Q: The target is the small ribosomal subunit protein uS7c from Bryopsidales.

Target sequence: MSRSKKKIKKRIINPDLKYKSKLIQMFVQRIMKNGKKQLAYKIFFNSLKEIKNKTEQDPIEILEQALRHTLPSVEIKSRRFAGSVYSIPVEINIERSTSLAIRWIISSSKMRSSKKISDQLASELIDNSNKLGNAVRKKEEISKIASRNTRTIKNI

Starting minibinder: MDRKELRKFLLDNLEKILDALDREDFDAFVKENGLNPEEAKYLKIIGTAILEMMGEFEGEKIEEEEEQ

The two are predicted to dock like this:
């Protein structure tokens, strides 16, 4: 069963009476999205609260450090040379880097033993802020592969 | 603003920042609040990360949090 996608985007209401049909559309989209969005906000704020309780530090500072340590500078891409396919490192921009880091943090959080996602996320963020998390290990693994492949190319 | 003040600004204005990023109107938010380029860069990076985390929650974990 497919679920509603992010095509429902009603976060700011433009009260223009000339667009009555659009306004009805926006209310329907908001109702469907707001239920899930409000739960996502609750999960995120509960994670921040748990971080504060466990570390007694600014939870945004913990989030900053977790992201800083998890953001990759490169990714591995397949390239064709003389009929063969090789894995080489390429630099990535901040938008791609952020998406990868978040993906790794969320997937790593899901593997933790707690049943509540807010506890799972808080624990992963705290550990990544100290360079001990699973998402940081994934980033470091990619960096090692990239460094090895760079040395190989350079020697040719 | 110093970094501590900027973190507080982020928390105090979190929903506005996330909405501005999601509707791709963040430049207007920066201008309205008199933010310099470094402040804007910080809020964009952290805000985008938060927005993406929230998107992952919408699809997959709602049922577990409803059982509290």
């Amino acid at each position: 069963m497919s679920r509603s996608k992010k095509k429902i985007k009603k976060r700011i209401i433009n009260p223009d009476l000339k667009y009555k049909s659009k306004l009805i559309q926006m209310f329907v989209q908001r109702i469907m999205k707001n239920g899930k969005k409000q739960l996502a906000y609750k999960i995120f704020f509960n994670s921040l609260k748990e971080i504060k309780n466990k570390t007694e530090q600014d939870p945004i500072e913990i989030l900053e450090q977790a992201l800083r340590h998890t953001l990759p500078s490169v990714e591995i891409k397949s390239r064709r040379f003389a009929g063969s396919v090789y894995s080489i490192p390429v630099e990535i921009n901040i938008e791609r880097s952020t998406s990868l880091a978040i993906r790794w943090i969320i997937s790593s959080s899901k593997m933790r033993s707690s049943k509540k996602i807010s506890d799972q996320l808080a624990s992963e963020l705290i550990d990544n802020s100290n360079k001990l998390g699973n998402a940081v290990r994934k980033k470091e693994e990619i960096s090692k592969i990239a460094s090895r492949n760079t040395r190989t190319i350079k020697n040719i | 603003m110093d970094r501590k003040e900027l973190r507080k600004f982020l928390l105090d204005n979190l929903e506005k920042i996330l909405d501005a990023l999601d509707r791709e109107d963040f430049d207007a938010f920066v201008k309205e609040n008199g933010l310099n380029p470094e402040e804007a860069k910080y809020l964009k990076i952290i805000g985008t990360a938060i927005l993406e985390m929230m998107g992952e929650f919408e699809g997959e974990k709602i049922e577990e949090e409803e059982e509290q």

A: All the structures here are models, and every effect on binding is a prediction drawn from them, not a measurement.

Q: What does L18F + I50L + M53L + K61R do to the binder?

A: It is predicted to be deleterious. In the starting template, Leu18 rests on the target's Tyr41, while Ile50 and Met53 both meet the target's Phe44 and Leu63. Lys61 has no lasting partner. The mutant cannot be placed reliably. Reshaping these hydrophobic side chains may spoil the fit, but no single mutation can be blamed.

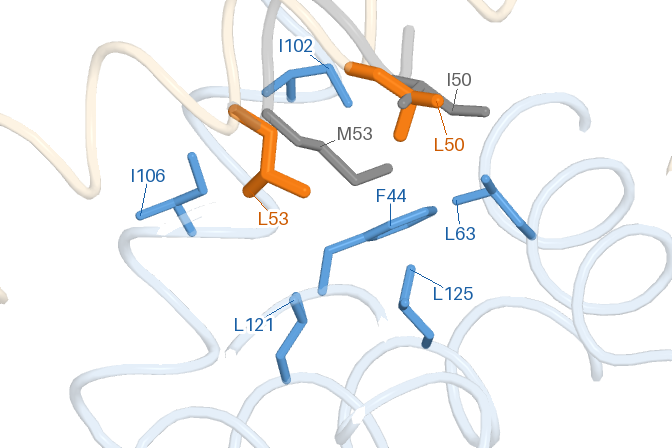
M53L and I50L near the target's Phe44, Leu63, Ile102 and Ile106, with old side chains gray, new ones orange and target residues blue. Throughout, dashed lines are the polar contacts of just the one model drawn; a bond that most other predictions lack is treated as absent in the text.

Q: What about R7Q + D19E?

A: Computed binding goes down. The binder's Arg7 forms salt bridges with the target's Glu61 and Glu64, and its Asp19 forms one with the target's Lys37. Glutamine gives up the positive charge, while glutamate keeps the negative one at greater length. The lost charge is the likelier cause, though the mutant's pose is too uncertain to tell.

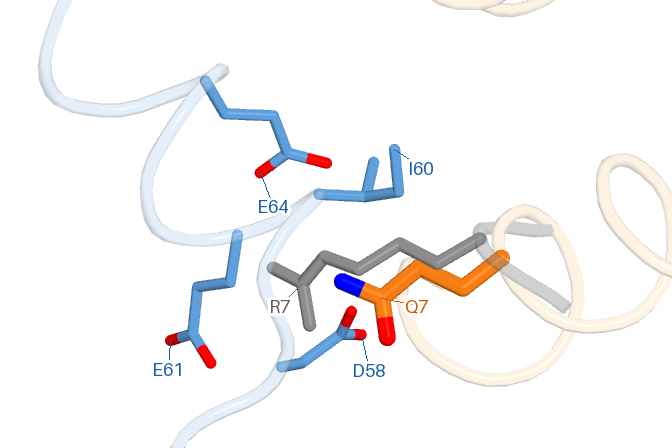
R7Q overlaid on the template's pose, beside the target's Asp58, Ile60, Glu61 and Glu64.

Q: And Y42L?

A: This is expected to hurt. The binder's Tyr42 lies against the target's Glu64 and hydrogen-bonds to it. Leucine cannot make that bond, which may be why no convincing pose emerges.

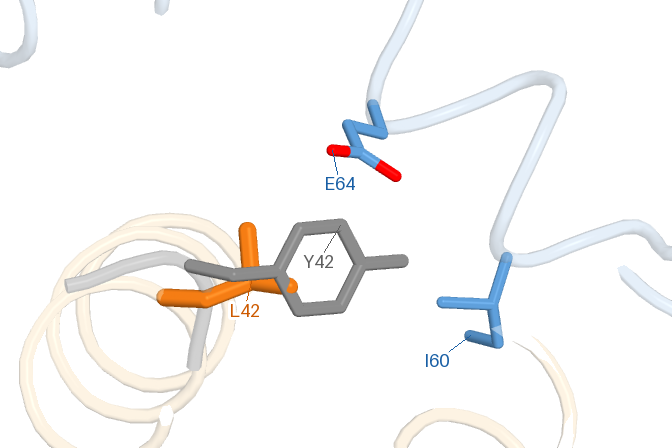
Y42L beside the target's Ile60 and Glu64.

Q: How does E15K fare?

A: Predicted binding is stronger, and this mutant becomes the template. Binder residue 15 touches the target's Tyr41 as either glutamate or lysine, so its own contacts do not explain the gain. Elsewhere, the binder's Arg7 now reaches the target's Asp58, and its Asp22 gains a salt bridge with the target's Lys37.

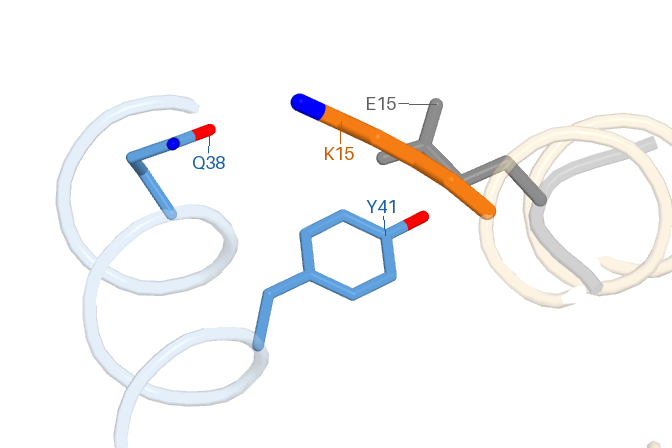
E15K beside the target's Gln38 and Tyr41.

Q: What happens with F57L?

A: It is computed to be strongly unfavorable. The binder's Phe57 sits among the target's Ile43, Ile106, Ile117 and Leu121, and the mutant has no dependable pose. With this template's surrounding residues, the smaller leucine may fill that hydrophobic patch too loosely.

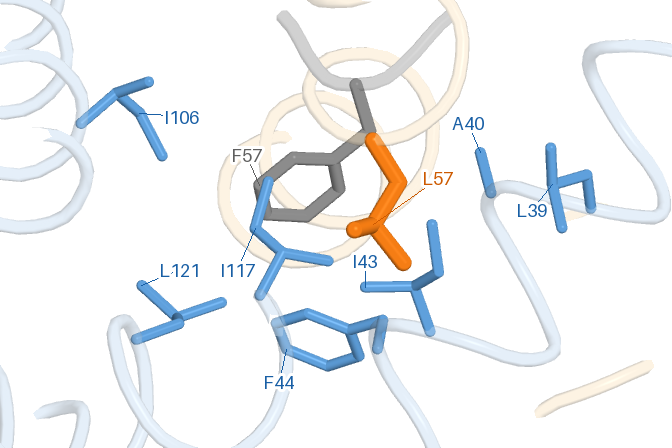
F57L overlaid on the template's pose, among the target's Ile43, Phe44, Ile106, Ile117 and Leu121.

Q: What comes of R7K + I50V?

A: Computed binding drops sharply, and the placement becomes uncertain. Lysine keeps the charge that the binder's Arg7 offers the target's Glu64, but is shorter and has fewer ways to hydrogen-bond. Valine shortens the binder's Ile50 where it meets the target's Phe44 and Leu63. Either loss of reach could matter.

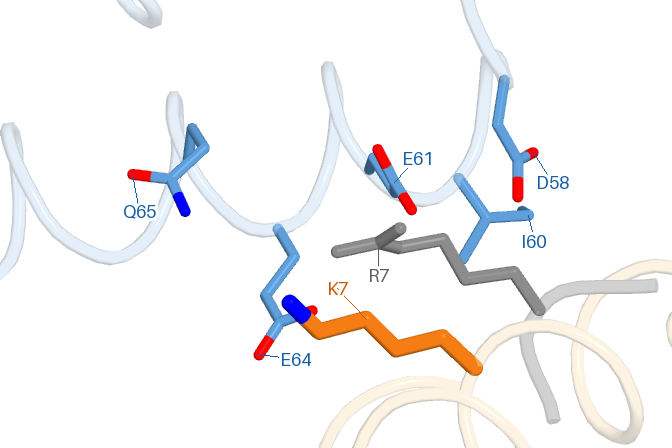
R7K beside the target's Asp58, Ile60, Glu61 and Glu64.

Q: And I50F + E64W?

A: Predicted binding is weaker, with no trustworthy pose. The binder's own Glu64 has no steady partner, so tryptophan there replaces no established contact. Phenylalanine at binder position 50 may crowd the target's Phe44 and Leu63, but the two effects cannot be separated.

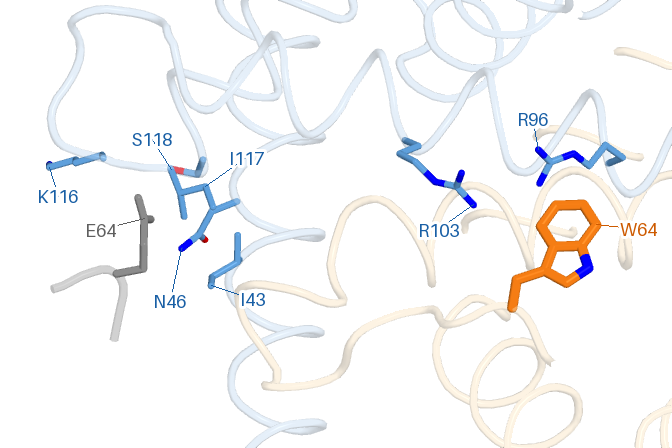
E64W overlaid on the template's pose, near the target's Ile43, Lys116, Ile117 and Ser118.

Q: What is predicted for E56R + E58M?

A: The pair is computed to be strongly favorable and gives the new template. The binder's Glu56 touches the target's Ile106, and Arg56 adds Ile102 and Arg103, despite the like charge of the latter. Glu58 meets only the target's Lys36, whereas Met58 also covers Leu39 and Ala40. The pose shifts, bringing the binder's Met54 onto the target's Phe44 and its Glu60 onto Phe27 and Ile31. Methionine and arginine's long stem plausibly suit these nonpolar surfaces better than carboxylates, though the credit is shared.

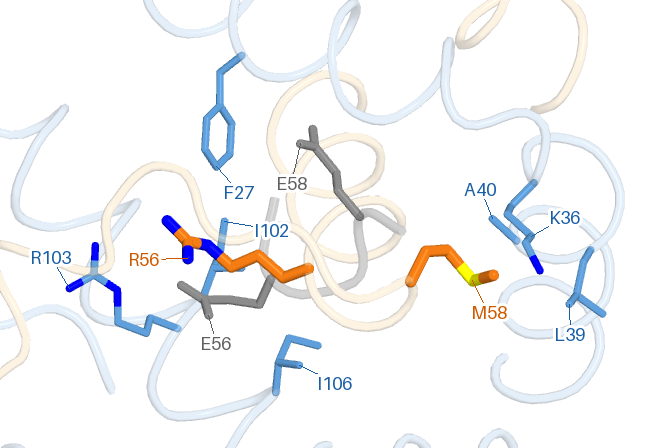
E56R and E58M with the target's Lys36, Leu39, Ala40, Ile102, Arg103 and Ile106.

Q: How about L14H + L51I + E52V + E60Y?

A: This is expected to hurt badly, and the model cannot settle on a pose. In the template, Leu14 lies on the target's Phe44 and Phe45, Leu51 on Val28, and Glu60 on Phe27 and Ile31, while Glu52 hydrogen-bonds to the target's Ser99. Losing that bond, or putting polar histidine against the phenylalanines, could each contribute.

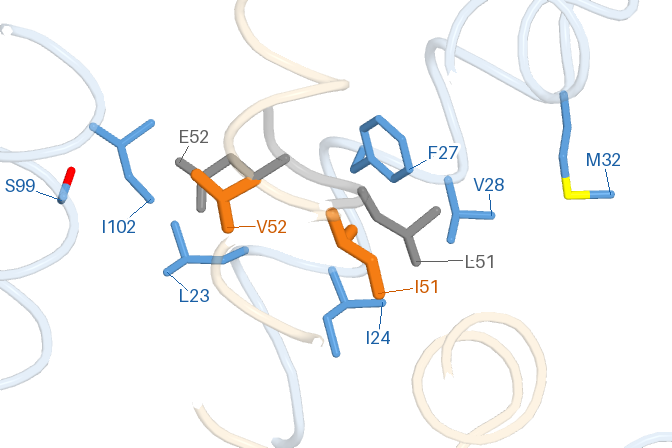
E52V and L51I near the target's Phe27, Val28, Ser99 and Ile102.

Q: What does D22W + M54F do?

A: Predicted binding is far weaker. Tryptophan removes the salt bridge from the binder's Asp22 to the target's Lys37. Phenylalanine puts a rigid ring where the binder's flexible Met54 fits among the target's Met32, Ala40, Tyr41 and Phe44. Lost charge and crowding are both possible causes, with no reliable pose to decide between them.

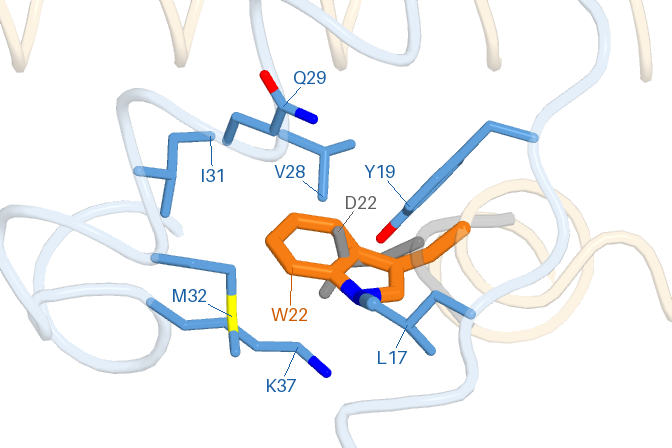
D22W near the target's Val28, Gln29, Met32 and Lys37.

Q: And L11F + E60L?

A: Computed binding goes up, so both mutations join the template. The binder's Leu11 touches the target's Ile60, whereas Phe11 spreads over Phe45, Leu48 and Pro59, a hydrophobic surface that seems to suit a ring. As the pose moves, binder residue 60 trades the target's Phe27 and Ile31 for a backbone hydrogen bond to Lys110, and the binder's Arg56 bonds to the target's Ser99. Neither mutation is tested alone.

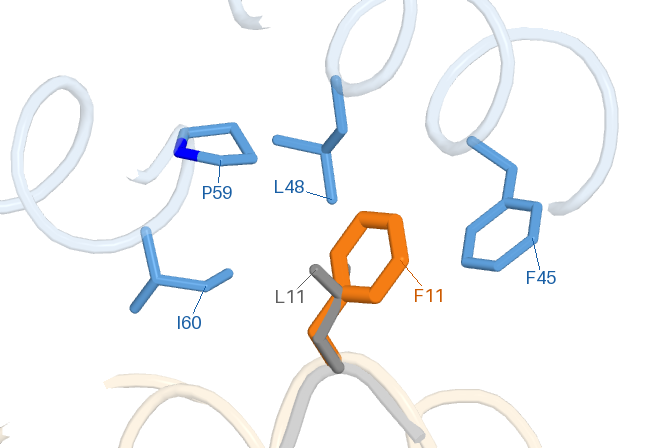
L11F with the target's Phe45, Leu48, Pro59 and Ile60.

Q: What is the effect of L18W?

A: It is predicted to be highly deleterious. Tryptophan keeps leucine's contact with the target's Tyr41 and adds Lys37, but the binder shifts. Despite new contacts elsewhere, its Met53 loses the target's Leu67, Met54 loses Tyr41, and Phe57 loses Ala40. The bulky ring probably levers these central residues out of place.

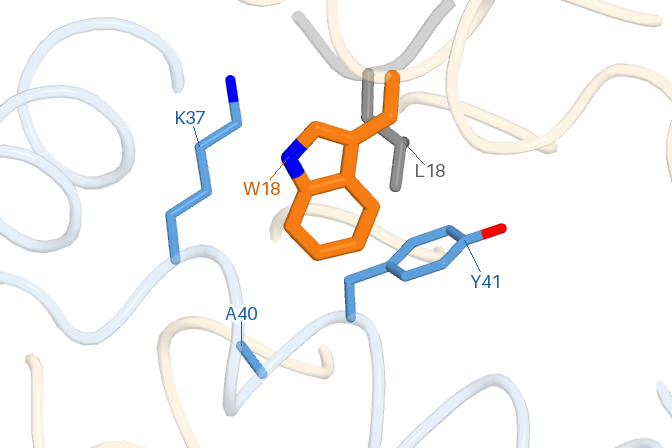
L18W beside the target's Lys37, Ala40 and Tyr41.

Q: What about D19L + Y42Q?

A: Computed binding falls steeply, leaving the pose unresolved. The binder's Asp19 has a salt bridge to the target's Lys37 and a hydrogen bond to Tyr41, and leucine can make neither. Glutamine at binder position 42 can hydrogen-bond, but may lack tyrosine's reach toward the target's Glu64.

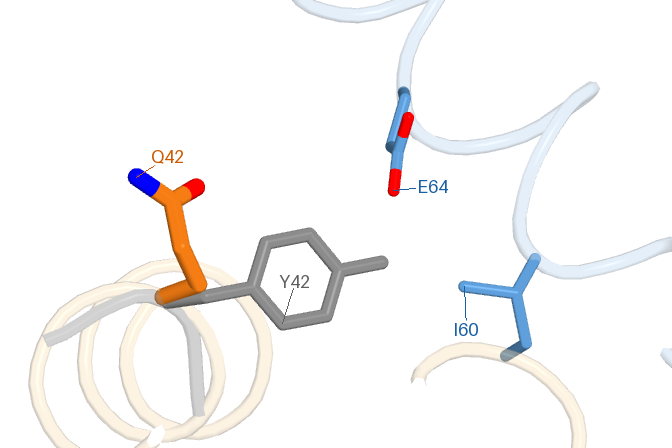
Y42Q overlaid on the template's pose, beside the target's Ile60 and Glu64.

Q: How does N36S + F57L turn out?

A: It is predicted to be neutral, and the template stays. Binder residue 36 has no regular partner either way. Phe57 touches the target's Ala40, Ile43, Phe44, Ile106 and Leu121, while Leu57 meets Ile106 and Ile117. In the shifted pose, the binder's Leu14 loses the target's Phe44, but Met53 gains it, and Arg56 gains Ile102. Such repacking may offset the missing ring, so the earlier cost of F57L appears to depend on context.

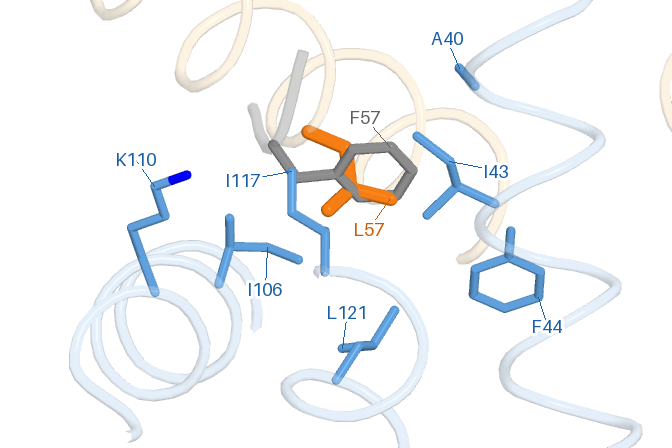
F57L among the target's Ala40, Ile43, Phe44, Ile106, Ile117 and Leu121.

Q: And D19Y?

A: This is computed to be unfavorable. The binder's Asp19 engages the target's Lys37 and Tyr41, whereas tyrosine only grazes Lys37. The binder's Leu14 and Phe57 also come off the target's Phe44. The lost polar links probably help hold the helix in position.

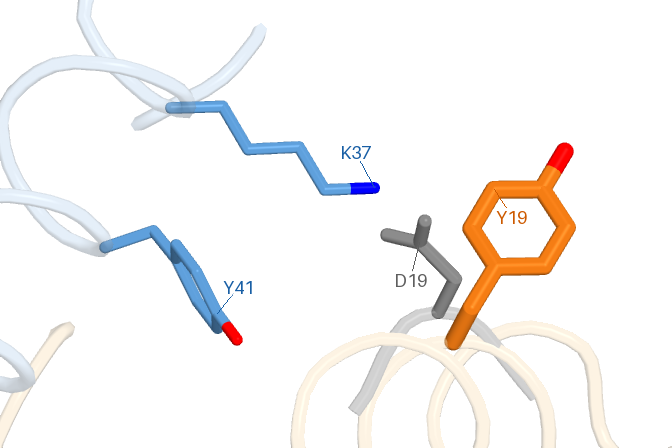
D19Y beside the target's Lys37 and Tyr41.

Q: What does L14M + D22E + F57L + I62P give?

A: It is predicted to be beneficial and becomes the template. The binder's Leu14 touches only the target's Phe44, while Met14 also reaches Tyr41, Phe45 and Leu48. Glu22 keeps the salt bridge to the target's Lys37 and adds Met32. Leu57 gives up the target's Ala40, Ile43 and Phe44, keeps Ile106 and Leu121, and gains Ile117. Pro62, replacing an unengaged isoleucine, just brushes the target's Phe27. The pose adjusts, with the binder's Met53 on the target's Phe44 and Arg56 contacting Ile102 and Lys110. Methionine's wider coverage is a plausible contributor, but is not isolated.

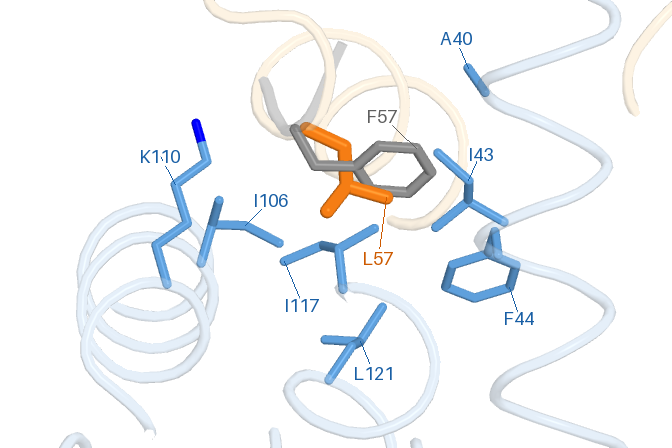
F57L with the target's Phe44, Ile106, Lys110, Ile117 and Leu121.

Q: What happens with R7E + E22L?

A: Predicted binding is much weaker, and no clear pose remains. Glutamate replaces the binder's Arg7 opposite the target's Glu61 and Glu64, presumably turning attraction into repulsion. Leucine removes the salt bridge from the binder's Glu22 to the target's Lys37.

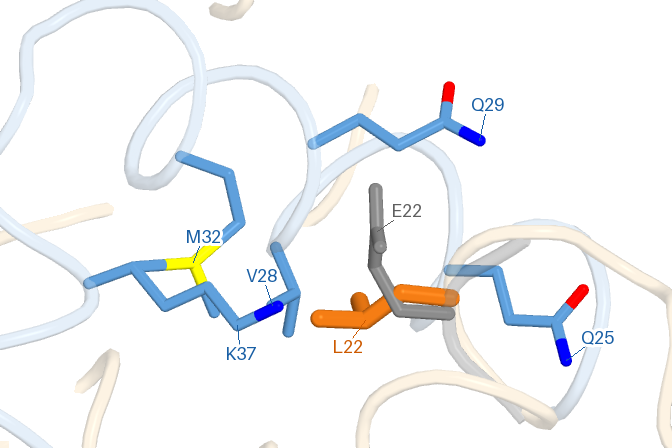
E22L overlaid on the template's pose, near the target's Val28, Met32 and Lys37.

Q: Which design comes out best overall?

A: The one carrying L11F + L14M + E15K + D22E + E56R + F57L + E58M + E60L + I62P. Its interface is confidently modeled, and its predicted binding is far stronger than the starting design's.

Final sequence: MDRKELRKFLFDNMKKILDALEREDFDAFVKENGLNPEEAKYLKIIGTAILEMMGRLMGLKPEEEEEQ

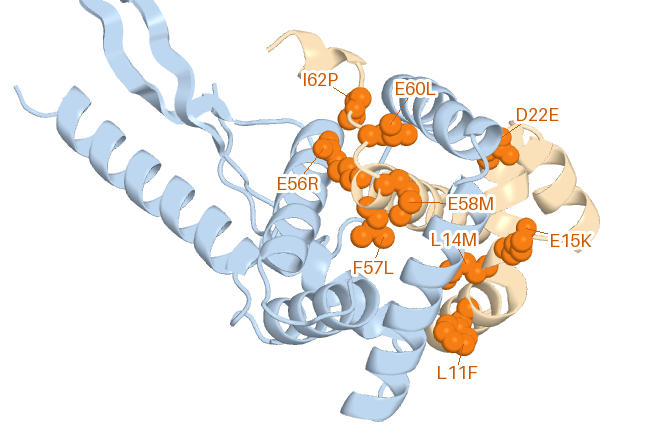
The whole final complex, with the target pale blue, the binder pale orange and side chains that differ from the start as orange spheres.

Q: What does this target want from a binder?

A: The predictions favor a closely fitted hydrophobic center. The binder's Phe11 and Met14 cover the target's Phe45 and Leu48, while Ile50, Met53 and Met54 gather around Phe44. The binder's Arg56 and Met58 lay long side chains on the target's Ile102 and Ile106 and on Leu39 and Ala40, respectively. Binder position 57 takes phenylalanine, or leucine in a suitable context.

Around that center, they favor arginine at binder position 7 for the target's Glu61 and Glu64, tyrosine at 42 for Glu64, acidic residues at 19 and 22 for Lys37, and lysine over glutamate at 15. They disfavor removing the salt bridges or putting tryptophan at 18. Rings at 50 and 54 also look risky, though those appear only alongside other mutations.